Changes to a minibinder against TsaE

The starting design was a three-helix, 66-residue minibinder set against TsaE, a tRNA threonylcarbamoyladenosine biosynthesis protein from Haemophilus influenzae. Every structure and effect on binding described here came from computation, not experiment.

Target sequence: MESLTQYIPDEFSMLRFGKKFAEILLKLHTEKAIMVYLNGDLGAGKTTLTRGMLQGIGHQGNVKSPTYTLVEEYNIAGKMIYHFDLYRLADPEELEFMGIRDYFNTDSICLIEWSEKGQGILPEADILVNIDYYDDARNIELIAQTNLGKNIISAFSN

Starting design: SPYEVARYLYARFRAALAAGDPEAASRYLDRLLDLVARRLGRDHFIYQAAERHFERQWKRRFGFSR

Modelled complex:
């Protein structure tokens, strides 16, 4: 399993890492969504990373976690990006009421906070993103779960 | 199960959208939203997310809101 670890000393560095990550994802064209699971405790930086990703590739506006709305969608450079927050989900099967597979069965990017809440319904991740505290800084770990995930991690080195 | 019924109604809604049949699409959408409302309530965040998603699919196909 291929992985990458990045030291993130401050918010500006998080935003810059997010931009690079999103630029790599935008170059990919797939039949199914690129599944990105965002892991980290409250306040670790999942939403800051997501803001860096979206604003870094052209979104103009605020980026907040969609805790109360479940999903926010963004169309940037012709790519659909879906930001999910499953924190309030009581039962993964509730996602079936909303036609959830539309988000997964298209050439899109799905950024999923609290993905364990959707276990059994969500497709497997291509990439796990683990954000951990390191004193006042952060460490980000990217872990490939699929061959697509491995290709994404390899692109960081190019 | 209600999840299977929801999947069926959504599939019929999508088929009606693809066929360009707003009357059929509207009927399946109403049935689906009624099912979700009965199971979760109209103030439930899943109901609200579903409604927004279905309205976006409708608008993408027909150009205007229902």
């Amino acid at each position: 399993m291929e992985s990458l670890t990045q030291y993130i000393p401050d918010e500006f560095s998080m935003l810059r890492f997010g931009k690079k990550f999103a630029e790599i994802l935008l170059k990919l064209h797939t039949e199914k969504a690129i599944m990105v699971y965002l892991n980290g405790d409250l306040g670790a930086g999942k939403t800051t990373l997501t803001r860096g990703m979206l604003q870094g590739i052209g979104h103009q506006g605020n980026v907040k976690s969609p805790t109360y709305t479940l999903v926010e969608e963004y169309n940037i450079a012709g790519k659909m990006i879906y930001h999910f927050d499953l924190y309030r989900l009581a039962d993964p099967e509730e996602l079936e009421f909303m036609g959830i597979r539309d988000y997964f069965n298209t050439d899109s990017i799905c950024l999923i906070e609290w993905s364990e809440k959707g276990q059994g319904i969500l497709p497997e991740a291509d990439i796990l993103v683990n954000i951990d505290y390191y004193d006042d800084a952060r460490n980000i770990e990217l872990i490939a779960q699929t061959n697509l995930g491995k290709n994404i991690i390899s692109a960081f080195s190019n | 199960s209600p999840y299977e019924v929801a999947r069926y109604l959504y599939a019929r809604f999508r088929a009606a959208l693809a066929a360009g049949d707003p009357e059929a699409a509207s009927r399946y959408l109403d049935r689906l939203l009624d099912l979700v409302a009965r199971r979760l309530g109209r103030d439930h965040f899943i109901y609200q997310a579903a409604e927004r998603h279905f309205e976006r699919q409708w608008k993408r196909r027909f150009g205007f809101s229902r």

The binder's first two helices surrounded target F97 with P2, Y3, A6, V36, R39 and L40. Helix 3 lay across target L70, L89 and M98. Around these nonpolar contacts, binder R7, R14 and R56 formed salt bridges with target E96, D102 and E73, respectively. Each trial changed binder residues in the running best, initially this design.

Trial 1. In H44N/R56H, loop residue H44 had only grazed target E94, while R56 on helix 3 had paired with target E73. The predicted effect was a much looser hold on the target. No reliable bound arrangement emerged. Histidine is shorter than arginine and mostly uncharged, so loss of the salt bridge was a plausible cause.

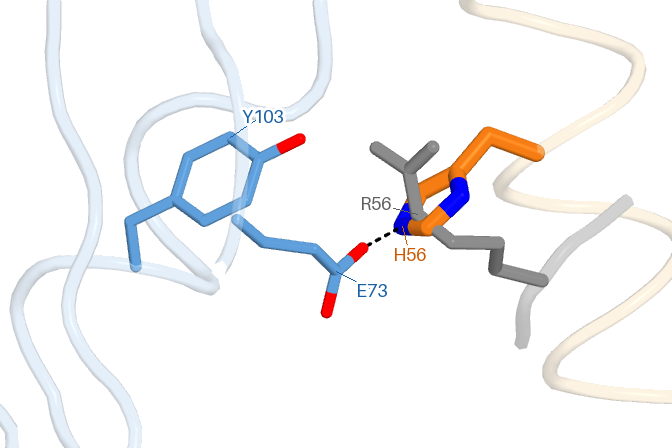
R56H with target E73 and Y103; in close-ups the old side chain is gray, the new one orange and target residues blue. Only one of the repeated predictions is pictured each time, with dashes for its possible hydrogen bonds; the text follows the consensus of the predictions, so the two can differ.

Trial 2. P2Y/F45E changed a helix 1 proline touching target F97 and a helix 3 phenylalanine resting against target L70, R88 and L89. Relative to the running best, it was predicted to strongly disfavor complex formation. Y2 still met F97, and E45 formed a salt bridge with R88 but left L89. Binder R7 also lost its bridge to target E96. Either change could have been responsible.

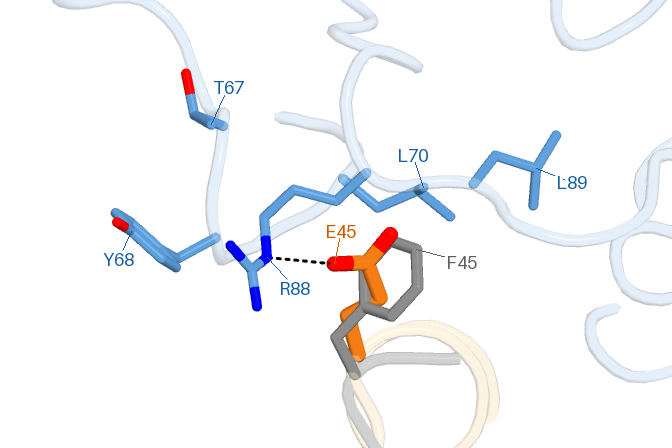
F45E among target L70, R88 and L89.

Trial 3. Y10Q/F45E combined the same glutamate with a change on helix 1, where Y10 had touched target G99 and hydrogen-bonded to target D102. The prediction placed it about level with the running best, which stayed. Q10 bonded to the backbone of target E96, and E45 again paired with target R88. Comparison with trial 2 suggested that P2Y had been costly there, or that Y10Q offset a cost of F45E here.

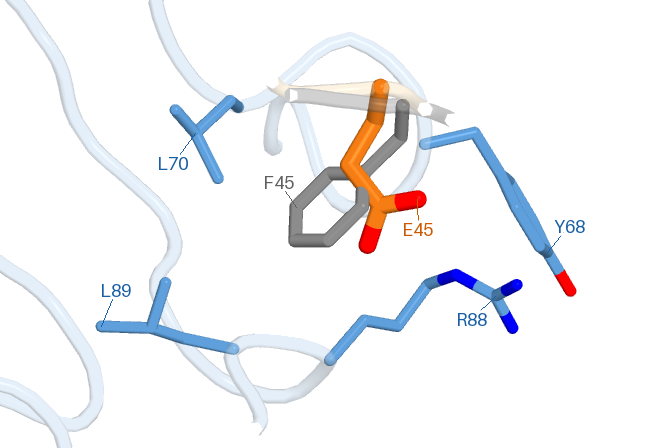
F45E beside target Y68, L70, R88 and L89.

Trial 4. Q48V/R56E altered helix 3 at Q48, which had no lasting target contact, and R56, the partner of target E73. The modelled interaction was far weaker than that of the running best. The binder could not be placed with confidence. Putting a negative charge near E73 probably turned attraction into repulsion, though valine's poor fit to helices may have contributed.

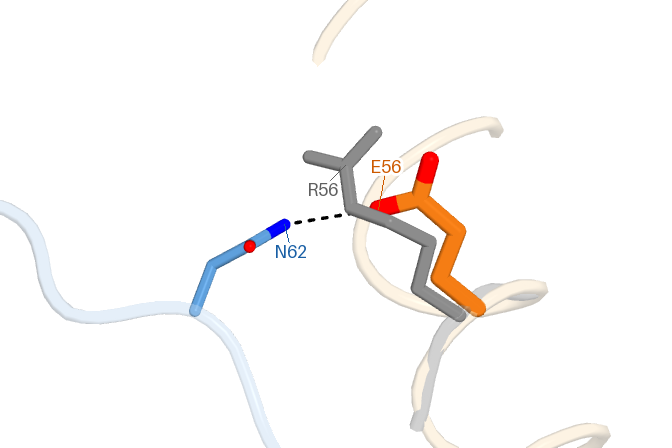
R56E with target N62, the old binder overlaid on the new pose.

Trial 5. L40R/H53R replaced a helix 2 leucine against target F97 and a helix 3 histidine hydrogen-bonded to target D102 and Y103. Expected binding was on par with the running best's, and neither change was kept. R40 retained F97 and paired with target E94, while R53 bonded to target D102, Y103 and the backbone of M98 and G99. Losses elsewhere, including binder R7's salt bridge, may have cancelled these gains.

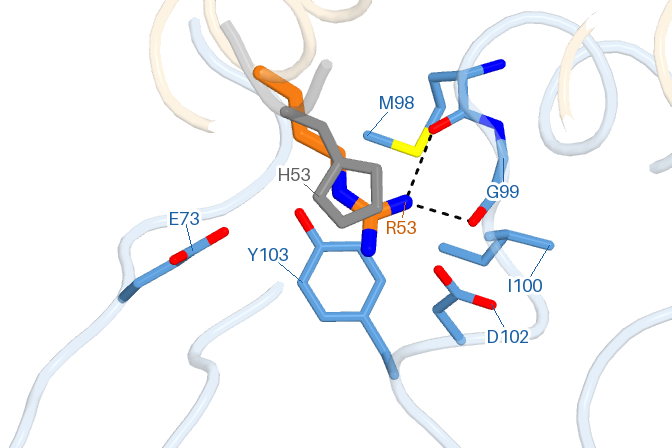
H53R with target M98, G99, D102 and Y103.

Trial 6. P2L/R56N changed the proline beside target F97 and the arginine paired with target E73. The computed hold on the target was looser. L2 still touched F97, but N56 made no steady contact. A short, neutral asparagine probably could not replace arginine's reach and charge.

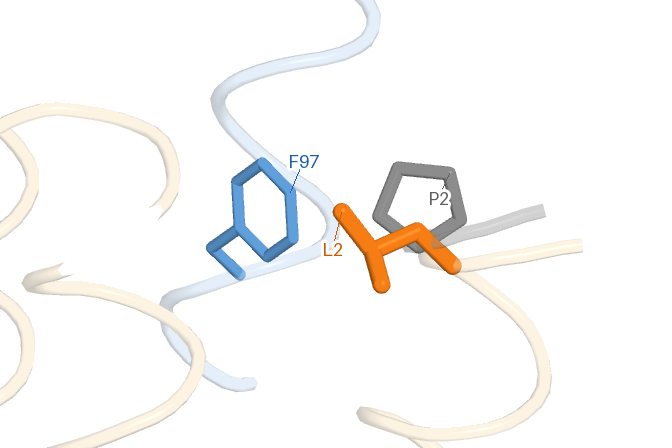
P2L beside target F97.

Trial 7. V36Y/I46F put aromatic rings in place of V36, on helix 2 against target F97, and I46, on helix 3 against target L70, L89 and E94. In the model, this seemed to disfavor complex formation heavily. No dependable pose was found, and crowding by one or both rings was a possible explanation.

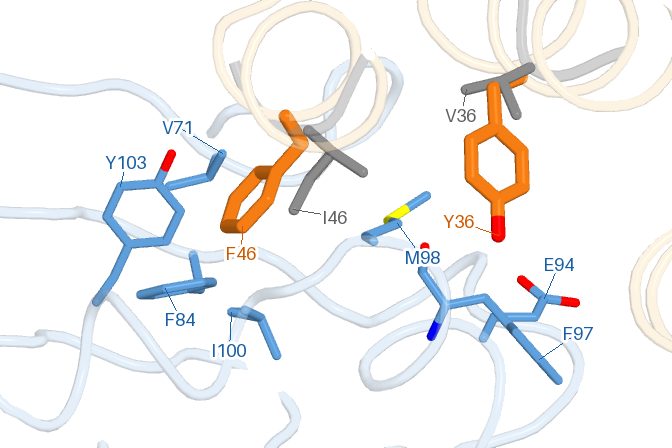
I46F and V36Y with target E94, F97 and M98, the old binder overlaid on the new pose.

Trial 8. Y10Q/V36I changed the tyrosine contacting target G99 and D102 and the valine contacting target F97. The prediction placed it above the running best, and both changes were carried forward. Q10 hydrogen-bonded to the backbone of target E96 and F97, while I36 stayed against F97. Binder I46 now reached F97 too, and binder Q57 bonded to D102. Glutamine's flexible amide probably suited the exposed backbone, and isoleucine may have filled space beside the ring, but their contributions were not separated.

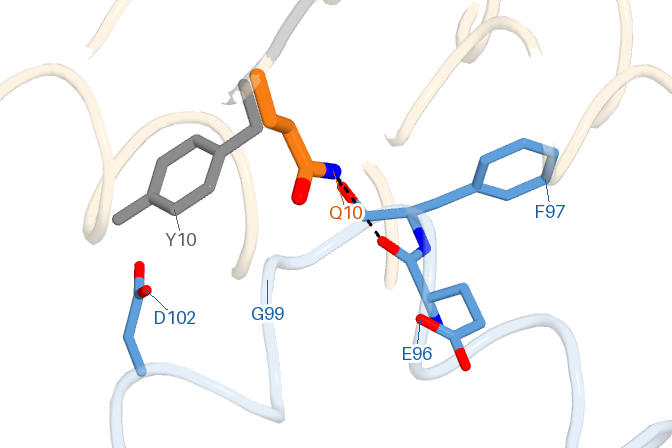
Y10Q with target E96, F97, G99 and D102.

Trial 9. A49V/W58F altered helix 3, where A49 had touched target L70 and M98 and W58 had no stable target contact. Carrying these changes, the binder formed a stronger predicted interaction and became the running best. V49 kept M98 but left L70, and F58 made no steady contact either. The contacts did not explain the gain.

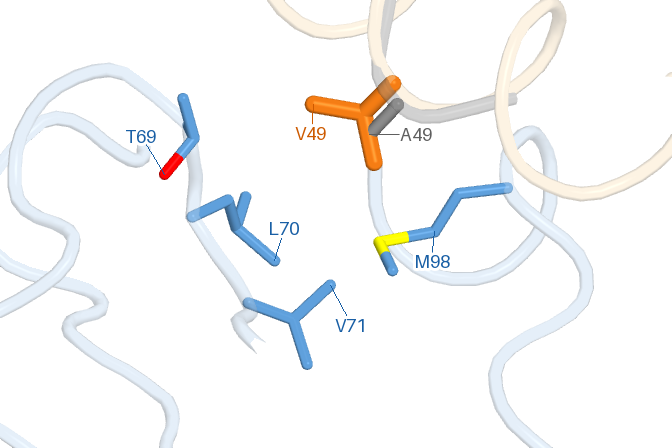
A49V with target T69, L70, V71 and M98.

Trial 10. Q10F/I46K replaced the glutamine bonded to the target backbone and the isoleucine lying against target E94 and F97. Binding was expected to be much weaker than the running best's. The model gave no trustworthy placement. Phenylalanine cannot make glutamine's side-chain hydrogen bonds, and lysine may have brought a charge into a largely nonpolar spot, so either could have hurt.

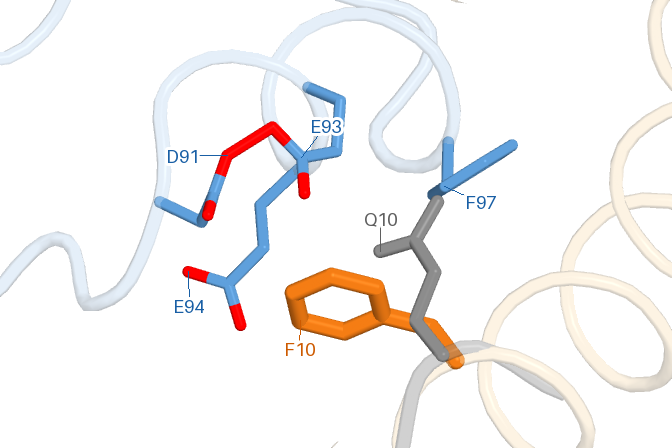
Q10F with target D91, E93, E94 and F97, the old binder overlaid on the new pose.

Trial 11. Q10Y/R39Q exchanged the backbone-bonding glutamine for the original tyrosine and changed a helix 2 arginine resting on target F97. The predicted hold was much looser. Q39 still touched F97. Y10 returned to target G99 and D102, while binder H53 lost its contact with D102. Tyrosine may have competed for that aspartate as well as giving up the backbone bonds, although R39Q could have shared the blame.

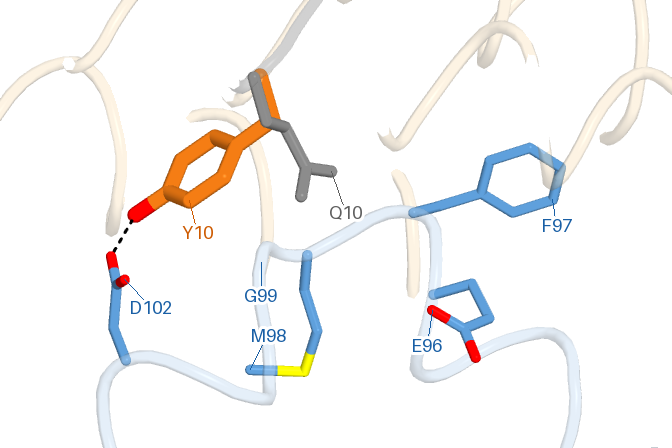
Q10Y with target E96, F97, G99 and D102.

Trial 12. H44Q/A50K changed the loop histidine that skimmed target E94 and a helix 3 alanine against target M98. Relative to the running best, it was computed to strongly disfavor the complex. Q44 lay against E94 and K50 against M98, but the binder shifted, and its Q10 lost the backbone bond to target E96. Lysine probably needed more room than the alanine's site offered.

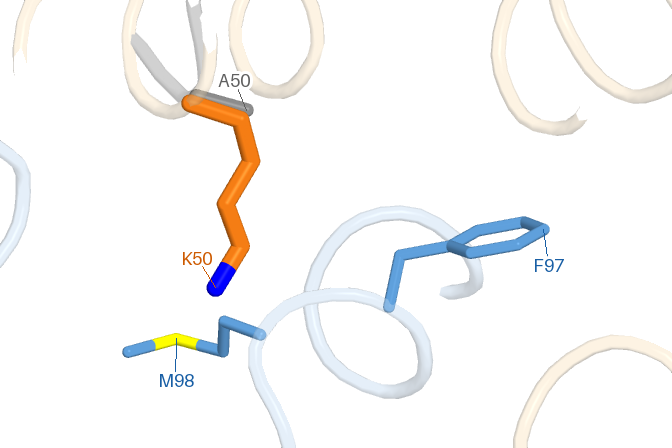
A50K with target F97 and M98, the old binder overlaid on the new pose.

Trial 13. F45P/E55R removed the ring lying on target L70, R88 and L89 and reversed the charge of a helix 3 residue with no regular target contact. The calculation put it roughly level with the running best, which stood. P45 touched target T69, R55 found no steady partner, and binder V49 picked up L70. The ring seemed dispensable here, and proline may have been tolerated because it sat at the start of the helix.

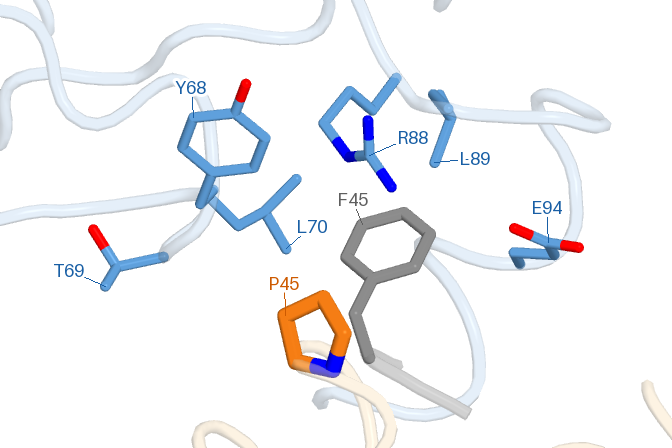
F45P with target T69, L70, R88 and L89.

Trial 14. V49A/H53N restored alanine where valine had touched target M98 and replaced the histidine bonded to target D102 and Y103. The modelled interaction was stronger, making this the running best. A49 touched both target L70 and M98. N53 hydrogen-bonded to D102 and the M98 backbone while resting against Y103, although binder R7 and R60 lost salt bridges. The compact amide probably suited this site, but the change at 49 could also have contributed.

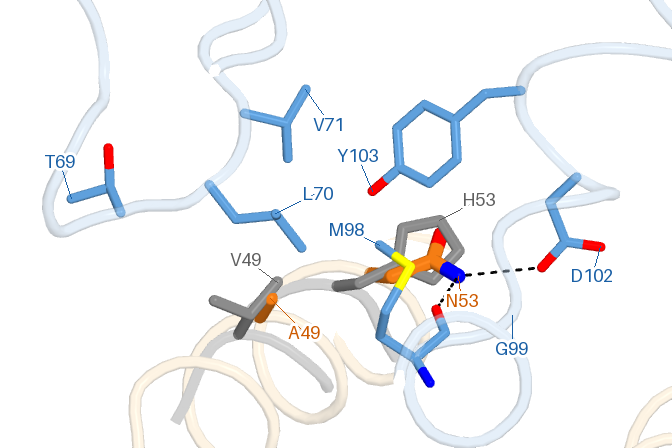
H53N and V49A with target L70, M98, D102 and Y103.

Trial 15. Q10Y/F45M replaced the glutamine on the backbone of target E96 and F97 and the phenylalanine against target L70, R88 and L89. Expected binding was far weaker than the running best's. M45 kept phenylalanine's partners, whereas Y10 moved to target G99 and D102, and binder R14 lost its bridge to D102. As in trial 11, this pointed toward tyrosine without isolating it.

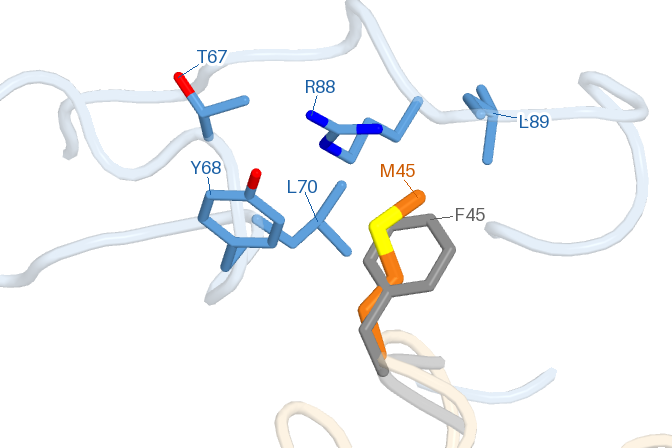
F45M among target L70, R88 and L89.

Trial 16. A50H/R56F changed the alanine against target M98 and the arginine paired with target E73. The predicted effect was a far looser hold. No convincing bound pose remained. Crowding at position 50 and loss of charge at 56 were both plausible, and both fitted earlier trials.

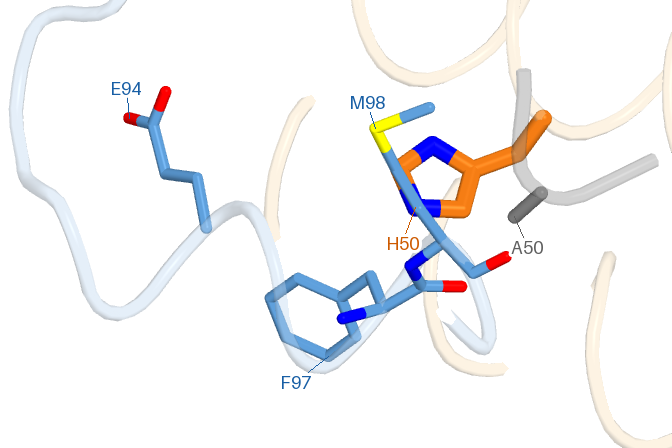
A50H with target E94, F97 and M98.

Trial 17. Y3L/A49L replaced a helix 1 tyrosine touching target E93 and F97 and the alanine touching target L70 and M98. In the prediction, it seemed to disfavor complex formation. L49 kept alanine's partners, and L3 touched target E93 and E96 but left F97. Binder P2, R39 and L40 also lost F97, suggesting that the enclosure around this ring had opened.

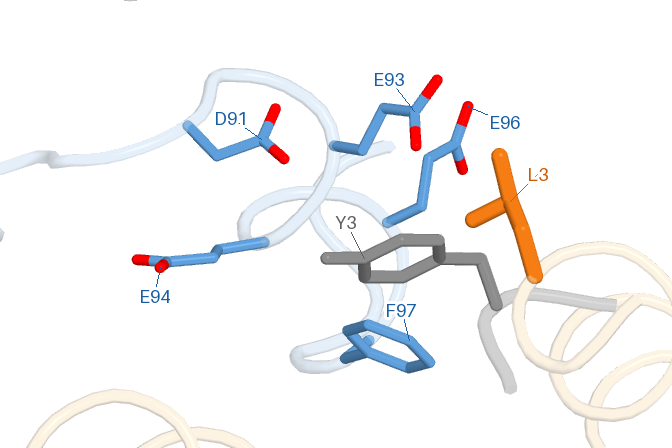
Y3L with target E93, E96 and F97.

Trial 18. A50V/F54W enlarged two helix 3 residues that had rested on target M98, with F54 also touching target G99. The calculation placed it far below the running best. V50 still met M98, and W54 bonded to the M98 backbone, but binder N53 lost its own bond there and binder R52 lost its bond to target T69. The extra bulk may have nudged helix 3 out of position.

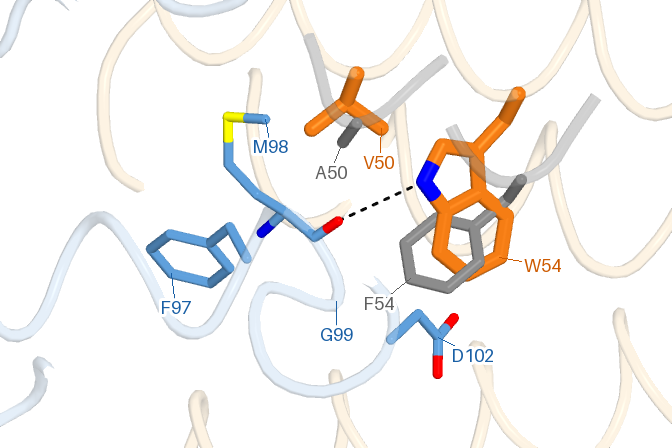
F54W and A50V with target F97, M98, G99 and D102.

Trial 19. F45I/K59A changed the ring against target L70, R88 and L89 and a helix 3 lysine without a lasting target contact. The predicted interaction roughly matched that of the running best, so neither change was kept. I45 touched only R88, A59 had no steady partner, and binder I46 picked up L89. That neighbor may have made up for some of the lost contact.

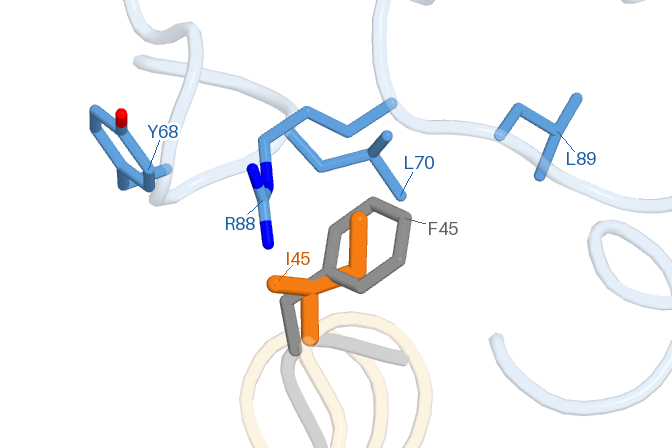
F45I with target Y68, L70, R88 and L89.

The best design overall came from trial 14 and was predicted to bind far better than the start. It carried Y10Q/V36I/H53N/W58F, with position 49 back at alanine, and its interface was modelled with confidence.

Final design: SPYEVARYLQARFRAALAAGDPEAASRYLDRLLDLIARRLGRDHFIYQAAERNFERQFKRRFGFSR

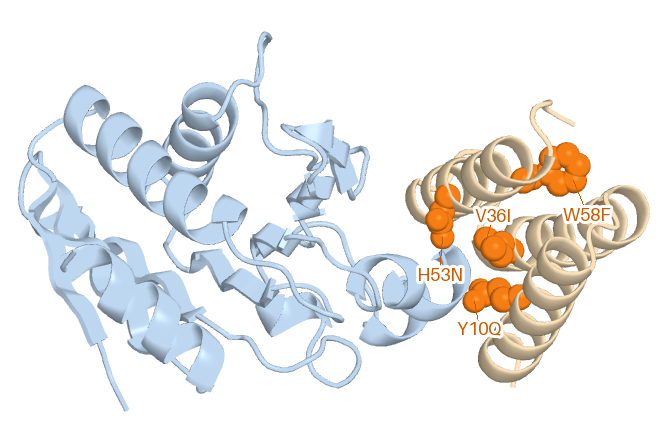
The final complex, with the target pale blue, the binder pale orange and side chains that differ from the start as orange spheres.

Because changes came in pairs, the preferences at individual positions remained inferences. The predictions favored enclosing target F97 with binder P2, Y3, A6, I36, R39, L40 and I46, and covering target M98 with binder I46, A49, A50 and F54. They favored amides that could bond to the target backbone, glutamine at binder position 10 and asparagine at 53. Binder R14, N53 and Q57 engaged target D102, while a long, positive arginine at 56 suited target E73. Position 45 was more permissive, accepting glutamate, proline or isoleucine in some combinations.

The predictions argued against enlarging binder A50, replacing R56, or putting an aromatic ring at position 10, since every trial that did so fared worse. On thinner evidence, they also disfavored a ring or a charge at 46. Extra salt bridges did not reliably help; the favored design fitted closely around target F97 and M98 and hydrogen-bonded to their backbone.